Interviewer: The target is FlgA, a flagellar basal body P-ring formation protein from Rhodobacterales, and the binder is a 63-residue miniprotein.

Target sequence: MKLVLTFLMVLMAQSSWADTLVPVRTIRAKQIIYAEDLAYKSVEIAGAFSDPVDVVGQEARVSLYAGRPIRPGDIGPPAIVERNDLIMLRFRRGSLLILTEGRSLGRGSEGDIIRAMNLASRTTISGRISADGSIEVR

Starting design: MVIFETKNGTRVYYSGPYSSDETIPISKEEAEAIKLFIGDDGYLDNFYDFSDDDRYFKLEVVD

Predicted complex (target, then binder):
Amino acid sequence: MKLVLTFLMVLMAQSSWADTLVPVRTIRAKQIIYAEDLAYKSVEIAGAFSDPVDVVGQEARVSLYAGRPIRPGDIGPPAIVERNDLIMLRFRRGSLLILTEGRSLGRGSEGDIIRAMNLASRTTISGRISADGSIEVR
Amino acid sequence: MVIFETKNGTRVYYSGPYSSDETIPISKEEAEAIKLFIGDDGYLDNFYDFSDDDRYFKLEVVD
Repeated sequence: MKLVLTFLMVLMAQSSWADTLVPVRTIRAKQIIYAEDLAYKSVEIAGAFSDPVDVVGQEARVSLYAGRPIRPGDIGPPAIVERNDLIMLRFRRGSLLILTEGRSLGRGSEGDIIRAMNLASRTTISGRISADGSIEVR
Repeated sequence: MVIFETKNGTRVYYSGPYSSDETIPISKEEAEAIKLFIGDDGYLDNFYDFSDDDRYFKLEVVD
């Protein structure tokens, strides 16, 4: 009997520690999430964020509404490339490294695959956004 | 390392083996990469490097 009561108290304590983060106001798509935009709601929701370290500094991918949980698909890394940015296209094959200037045709964050126009050849190619904002072709 | 600059401002960096008076051997795949990046018509031209030593190099496709 006492062992069951101790187990139930531990379970309730665990639930109290898993409060859910919610916006205190609407956060529009493409906006960065700040700590002052967030509050805790005394409810545990599966799949929703509960730790500010996972949310603060991320970009809203969709509008986030006050009082509603934030889920992993709703946020992501901030974009570092905007559509029409002048960017470096980088291609490495064997002993060759080829660098040319391009124009981004999309918006994205590090690791995203986007299209870009090679300004020298006028062709459209795809590549992965690097940390420095250059595009790795292939 | 040898640096080539095309007429349209593309830079090609080569870090493989070469000799001072000679063609730099490249694969078909490397040649296609250069063709992709060297101009509007995709025409592959020989590249010439005017390094600090004013050396003259060509790129030649080998299998």

How does the binder sit?

Designer: Every structure and binding effect we discuss comes from prediction, and none from measurement. The binder's second strand runs alongside a target strand, with binder Arg11, Tyr13 and Ser15 making backbone hydrogen bonds to target Leu99, Leu97 and Ser95. Next to it, the binder's first helix covers a hydrophobic patch around target Phe91, Leu96, Ile98 and Ile125. This is our initial working design, and each candidate is compared with the working design of the moment.

Interviewer: Take Glu29Met. Binder Glu29, in the helix, forms a salt bridge with target Arg93. True or false: predicted binding changes very little.

Designer: False; it deteriorates sharply, and the candidate has no reliable docked position. Methionine cannot pair with arginine's positive charge, which may account for the loss.

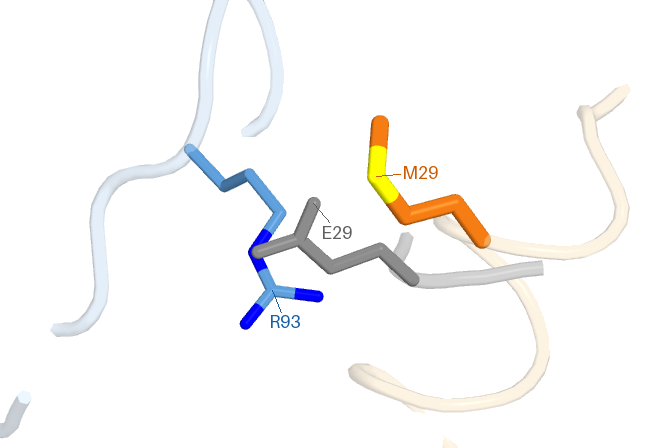
Glu29Met beside target Arg93, with the old side chain gray, the new one orange and target residues blue. Only one of the repeated predictions is pictured each time, with dashes for its possible hydrogen bonds; the text follows the consensus of the predictions, so the two can differ.

Interviewer: Ala33Met changes a helix residue resting against target Phe91. True or false: it boosts predicted affinity.

Designer: False; it falls a long way, and the binder's placement becomes uncertain. Alanine probably lets the helix approach Phe91 closely, leaving little room for a long side chain.

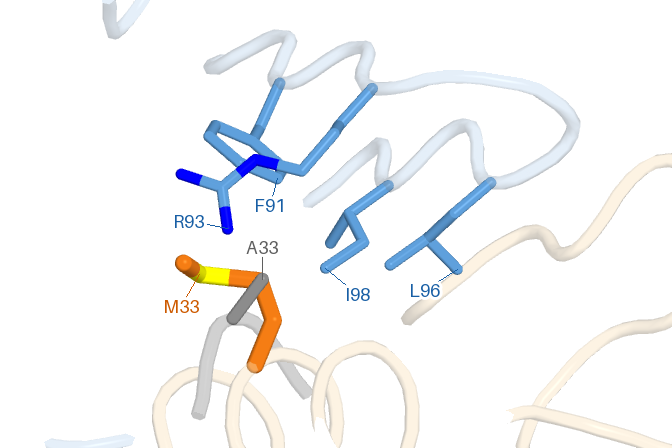
Ala33Met with target Phe91, Arg93, Leu96 and Ile98.

Interviewer: Binder Glu30 touches target Arg93 and Leu96 and hydrogen-bonds to the backbone of Ser95. Would Glu30Arg be preferred over the working design?

Designer: No, the working design is predicted to bind better. No dependable arrangement emerges for the candidate, but a positive charge beside target Arg93 would plausibly be repelled.

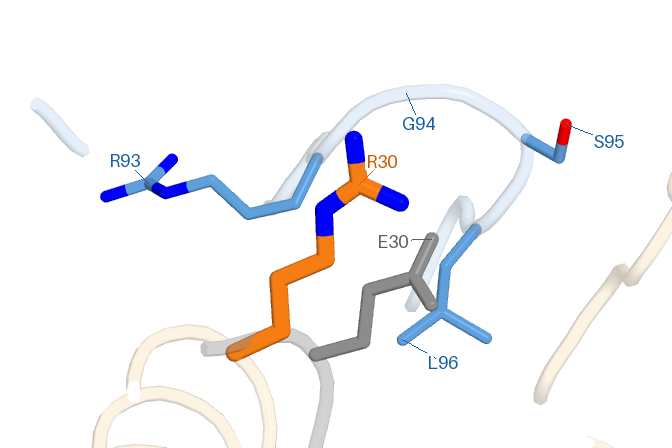
Glu30Arg with target Arg93, Gly94, Ser95 and Leu96.

Interviewer: Consider Arg11Pro/Gly16Ile/Glu29Gln/Phe37Ser. Binder Arg11 pairs with target Leu99, Gly16 grazes Ser95, and Glu29 has its salt bridge. Phe37 sits among target Leu89, Phe91, Ile98, Thr100, Ile125 and Val137. Which way does predicted affinity shift?

Designer: Steeply downward, with no trustworthy complex. Proline lacks the backbone NH used in strand pairing, glutamine lacks the charge, and serine cannot fill a phenylalanine's space. Any of these could hurt, and the blame cannot be divided.

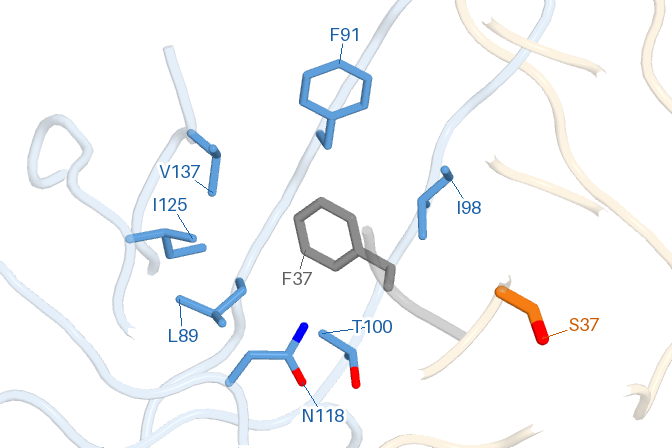
Phe37Ser, with the candidate laid onto the earlier design's pose, near target Leu89, Phe91, Ile98 and Ile125.

Interviewer: Binder Tyr14, on the strand, lies against target Ser95 and Leu96. Tyr14Trp: keep or toss?

Designer: Keep; predicted binding improves, and this becomes the working design. Tryptophan touches the same two residues, and its broader ring may cover them more fully. Binder Phe37 loses its contact with target Leu89, evidently a tolerable loss.

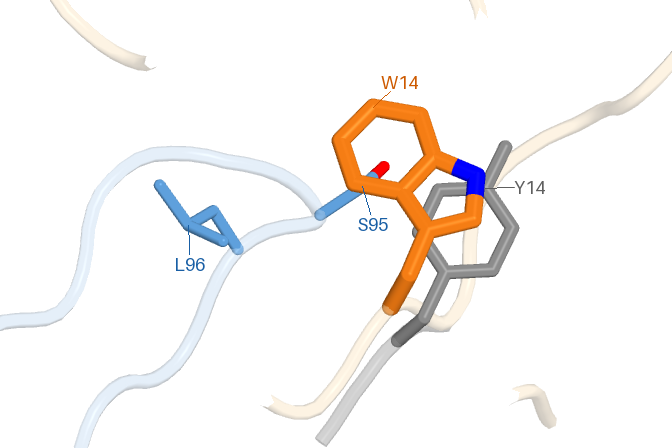
Tyr14Trp with target Ser95 and Leu96.

Interviewer: Now Phe37Pro. Binder Phe37 retains its other hydrophobic neighbours and has a backbone hydrogen bond to target Asn118. True or false: predicted binding changes very little.

Designer: False; it deteriorates greatly. Proline makes no lasting contact, and the binder shifts. Binder Glu30 and Ile34 move from target Leu96 to Phe91, Glu30 gains a salt bridge with Arg93, and Ala33 leaves Phe91. Removing the large ring probably unseats the helix, and proline may distort it too.

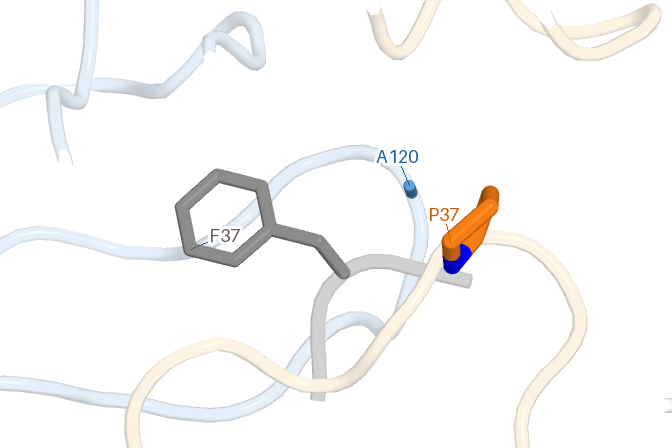
Phe37Pro, with the old binder laid onto the new pose, near target Ala120.

Interviewer: Arg11Tyr changes the binder residue whose backbone pairs with target Leu99. True or false: it raises predicted affinity.

Designer: False; affinity is expected to drop heavily, and the docking is unresolved. Tyrosine can make the same backbone bonds, so the contacts don't explain this one.

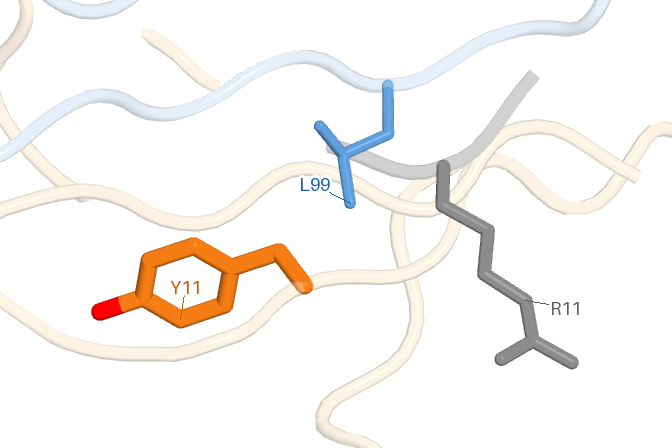
Arg11Tyr, with the candidate laid onto the earlier design's pose, beside target Leu99.

Interviewer: Next is Asn8Leu/Arg11Phe/Trp14Val/Ala33Ile. These binder positions meet target Ala120, Leu99, Ser95 with Leu96, and Phe91, respectively. Would this candidate be preferred?

Designer: No, the working design is predicted to bind far better, and the candidate has no convincing placement. An aromatic at 11 and extra bulk at 33 echo earlier setbacks, while valine removes the broad ring at 14. None is isolated here.

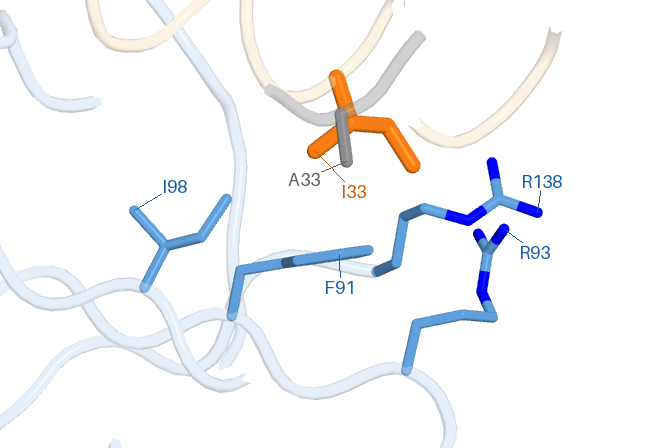
Ala33Ile with target Phe91, Arg93, Ile98 and Arg138.

Interviewer: Binder Tyr13 pairs with the backbone of target Leu97 and leans on Leu97 and Leu99. Predict the direction for Tyr13Ile.

Designer: Upward; affinity likely rises, so Ile13 joins Trp14 in the working design. The contacts stay the same. Isoleucine favors strand geometry, and its compact, branched shape may fit the two leucines better than a ring does.

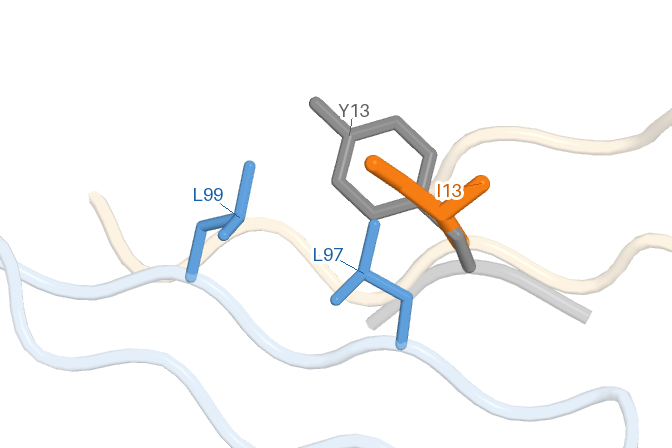
Tyr13Ile with target Leu97 and Leu99.

Interviewer: In this working design, binder Glu30 touches only target Leu96. Glu30Gln: keep or toss?

Designer: Either; predicted binding is about level, so Glu30 stays. Glutamine retains Leu96, touches target Arg93 and hydrogen-bonds to its backbone, without a clear benefit. A negative charge therefore seems unnecessary here, although arginine fared poorly.

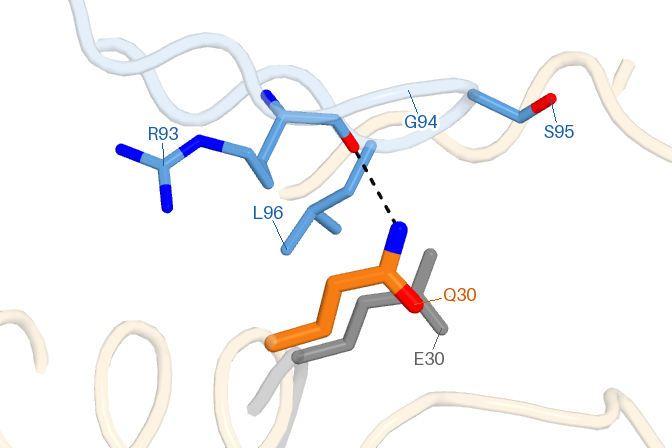
Glu30Gln with target Arg93, Gly94, Ser95 and Leu96.

Interviewer: Ile13Arg replaces the binder side chain lying against target Leu97 and Leu99. True or false: predicted binding hardly changes.

Designer: False; it deteriorates badly, and no credible binding position is found. A long, charged side chain is probably a poor partner for two leucines.

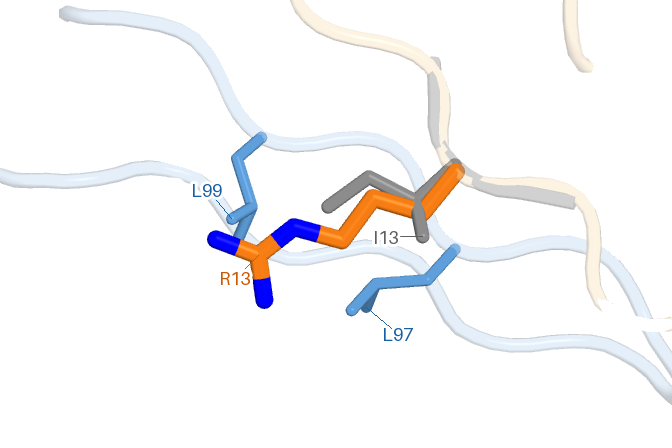
Ile13Arg with target Leu97 and Leu99.

Interviewer: Binder Thr10, on the strand, touches target Thr100 and hydrogen-bonds to it. True or false: Thr10Lys boosts predicted affinity.

Designer: False; it goes down substantially. Lysine still touches Thr100 but loses the hydrogen bond. Binder Asn8 also loses its contact and hydrogen bond with target Ala120, and Glu29 its salt bridge. The longer side chain may disturb how this end of the strand settles.

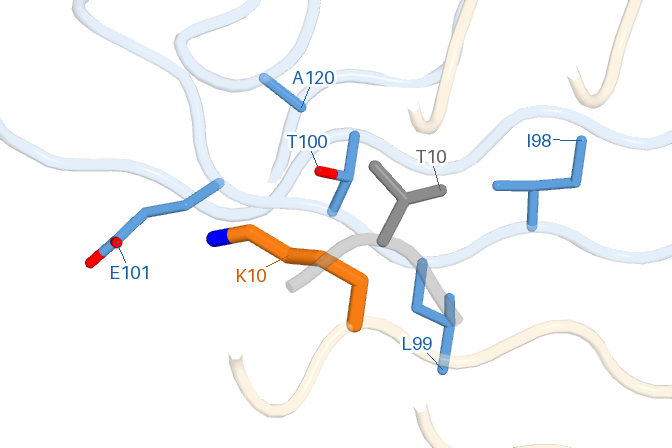
Thr10Lys with target Ile98, Leu99, Thr100, Glu101 and Ala120.

Interviewer: Binder Ser51 lies in a loop with no persistent target contact. Would Ser51Glu be preferred?

Designer: No; neither is predicted to bind better, so Ser51 stays. Glutamate also remains clear of the target. The salt bridge between binder Glu29 and target Arg93 disappears without an evident penalty, which suggests that its loss may not fully explain the Glu29Met result.

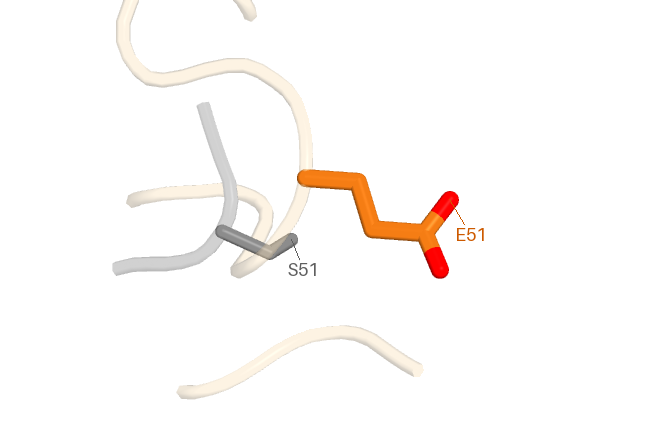
Ser51Glu, with no target residue close enough to be drawn.

Interviewer: Ile13Phe returns to the binder position facing target Leu97 and Leu99. Which direction does affinity take?

Designer: Downward; it likely drops. Phenylalanine preserves the strand pairing and both leucine contacts, and binder Leu36 even gains a backbone hydrogen bond to target Ser121. With both tyrosine and phenylalanine trailing isoleucine, shape appears to matter as well as hydrophobicity.

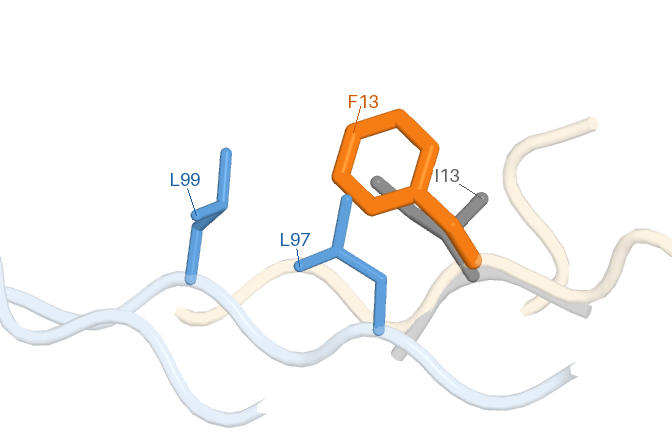
Ile13Phe with target Leu97 and Leu99.

Interviewer: Binder Trp14 covers target Ser95 and Leu96. Trp14Met: keep or toss?

Designer: Toss; predicted binding is much worse. Methionine reaches Leu96 but no longer Ser95. A narrow, flexible chain probably cannot replace a broad ring spanning both residues.

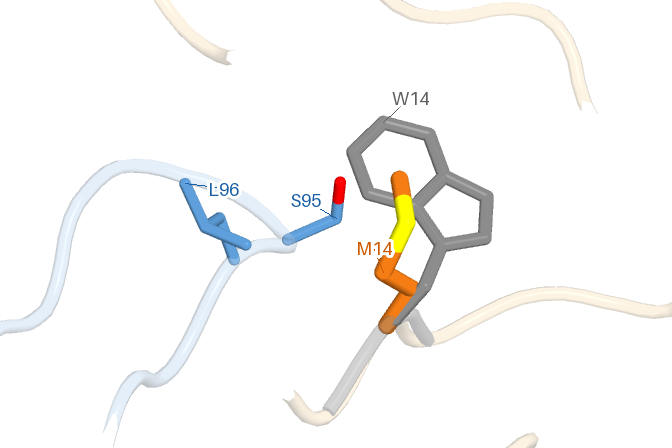
Trp14Met with target Ser95 and Leu96.

Interviewer: Thr10Gln changes the binder threonine that hydrogen-bonds to target Thr100. True or false: predicted binding changes very little.

Designer: False; it deteriorates, though less than with lysine. Glutamine keeps a hydrogen bond to Thr100 and reaches target Ala120, while binder Asn8 loses its hold on Ala120. Both long replacements cost that Asn8 contact, suggesting that a short side chain suits position 10.

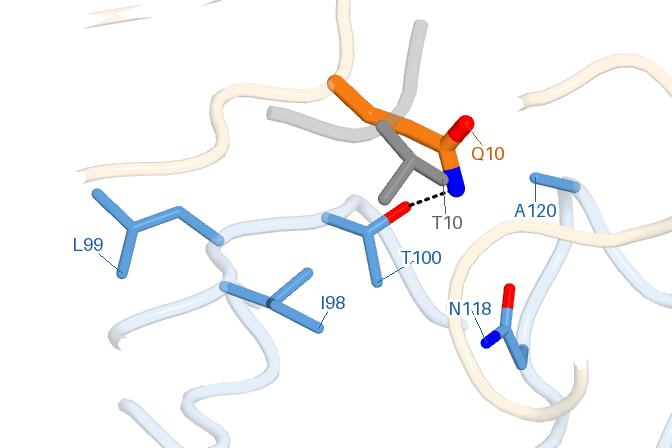
Thr10Gln with target Ile98, Leu99, Thr100, Asn118 and Ala120.

Interviewer: Consider Gly9Met/Gly16Ser/Glu29Tyr/Phe37Ile. Binder Gly9 and Gly16 only brush target Leu99 and Ser95, Glu29 pairs with Arg93, and Phe37 fills the hydrophobic patch. True or false: predicted affinity goes up.

Designer: False; it goes far down, and the complex is poorly defined. Isoleucine may underfill the patch, tyrosine removes the charge, and the glycines may allow backbone shapes that other residues resist. Their separate effects are unknown.

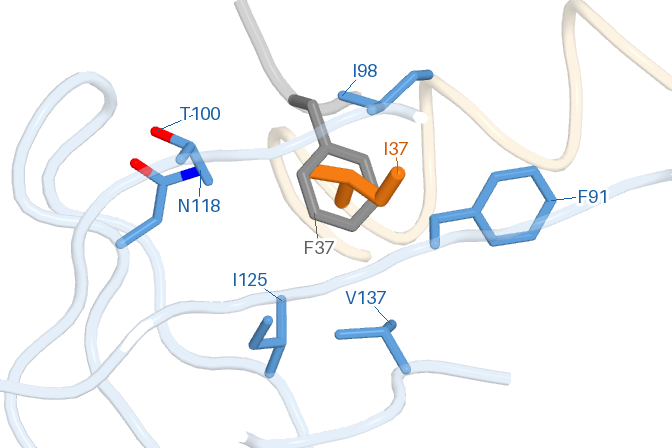
Phe37Ile with target Phe91, Ile98, Thr100, Asn118, Ile125 and Val137.

Interviewer: Take Thr10Val/Glu30Gln/Phe47Glu/Leu59Phe. Binder Thr10 bonds to target Thr100, and Glu30 touches Leu96. Phe47, in a loop, and Leu59, in the fourth strand, have no regular target contact. Would this candidate be preferred?

Designer: Yes, it is predicted to bind better, and all four changes are carried forward. Valine, close to threonine in shape, touches Thr100 without the hydrogen bond. Gln30 again adds contact with target Arg93 and a hydrogen bond to its backbone, while Glu47 and Phe59 stay off the interface. Glu30Gln alone made little difference, so the gain may come from the other changes or from their combination.

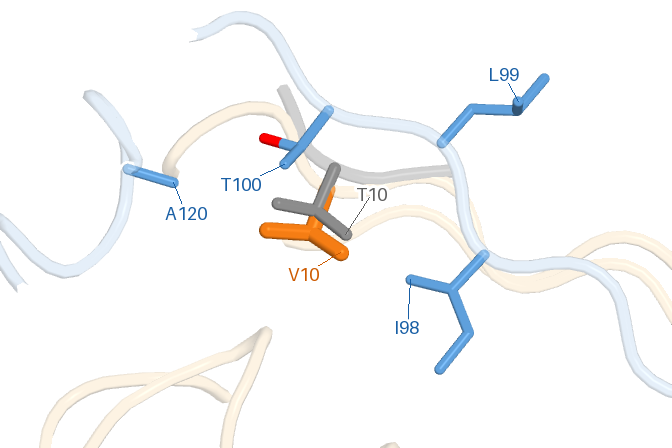
Thr10Val with target Ile98, Leu99, Thr100 and Ala120.

Interviewer: Which design comes out best overall?

Designer: That last candidate, which differs from the start by Thr10Val/Tyr13Ile/Tyr14Trp/Glu30Gln/Phe47Glu/Leu59Phe. It is predicted to bind far better than the starting design, with a confidently modelled interface.

Final design: MVIFETKNGVRVIWSGPYSSDETIPISKEQAEAIKLFIGDDGYLDNEYDFSDDDRYFKFEVVD

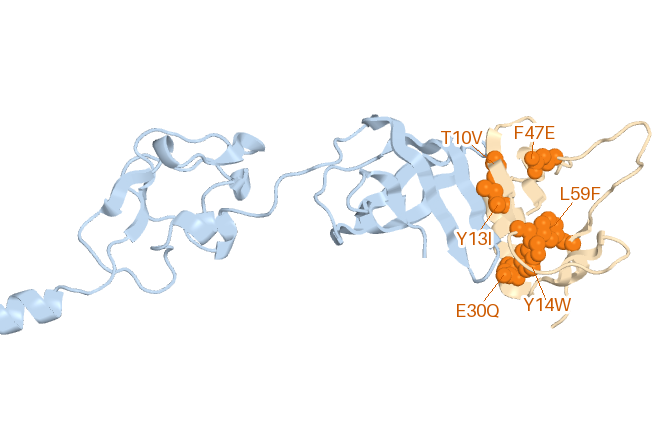
The whole final complex, with the target pale blue, the binder pale orange and side chains that differ from the start as orange spheres.

Interviewer: What does this target want from a binder?

Designer: The predictions favor a strand paired with the target's Ser95 to Leu99 stretch through binder positions 11, 13 and 15. Along it, they prefer a short, branched residue at 10 against target Thr100, arginine retained at 11, isoleucine at 13 against Leu97, and tryptophan at 14 across Ser95 and Leu96. On the helix, they favor Phe37 in the patch around target Phe91, Ile98, Ile125 and Val137, with a small Ala33 against Phe91. Near target Arg93, they support glutamate at 29 and either glutamate or glutamine at 30.

They argue against long side chains at 10 and 33, rings at 11 and 13, arginine at 13 or 30, methionine at 14 or 29, and giving up the ring at 37. An added contact alone is no promise of better predicted binding; how well the side chain fits appears to count for more.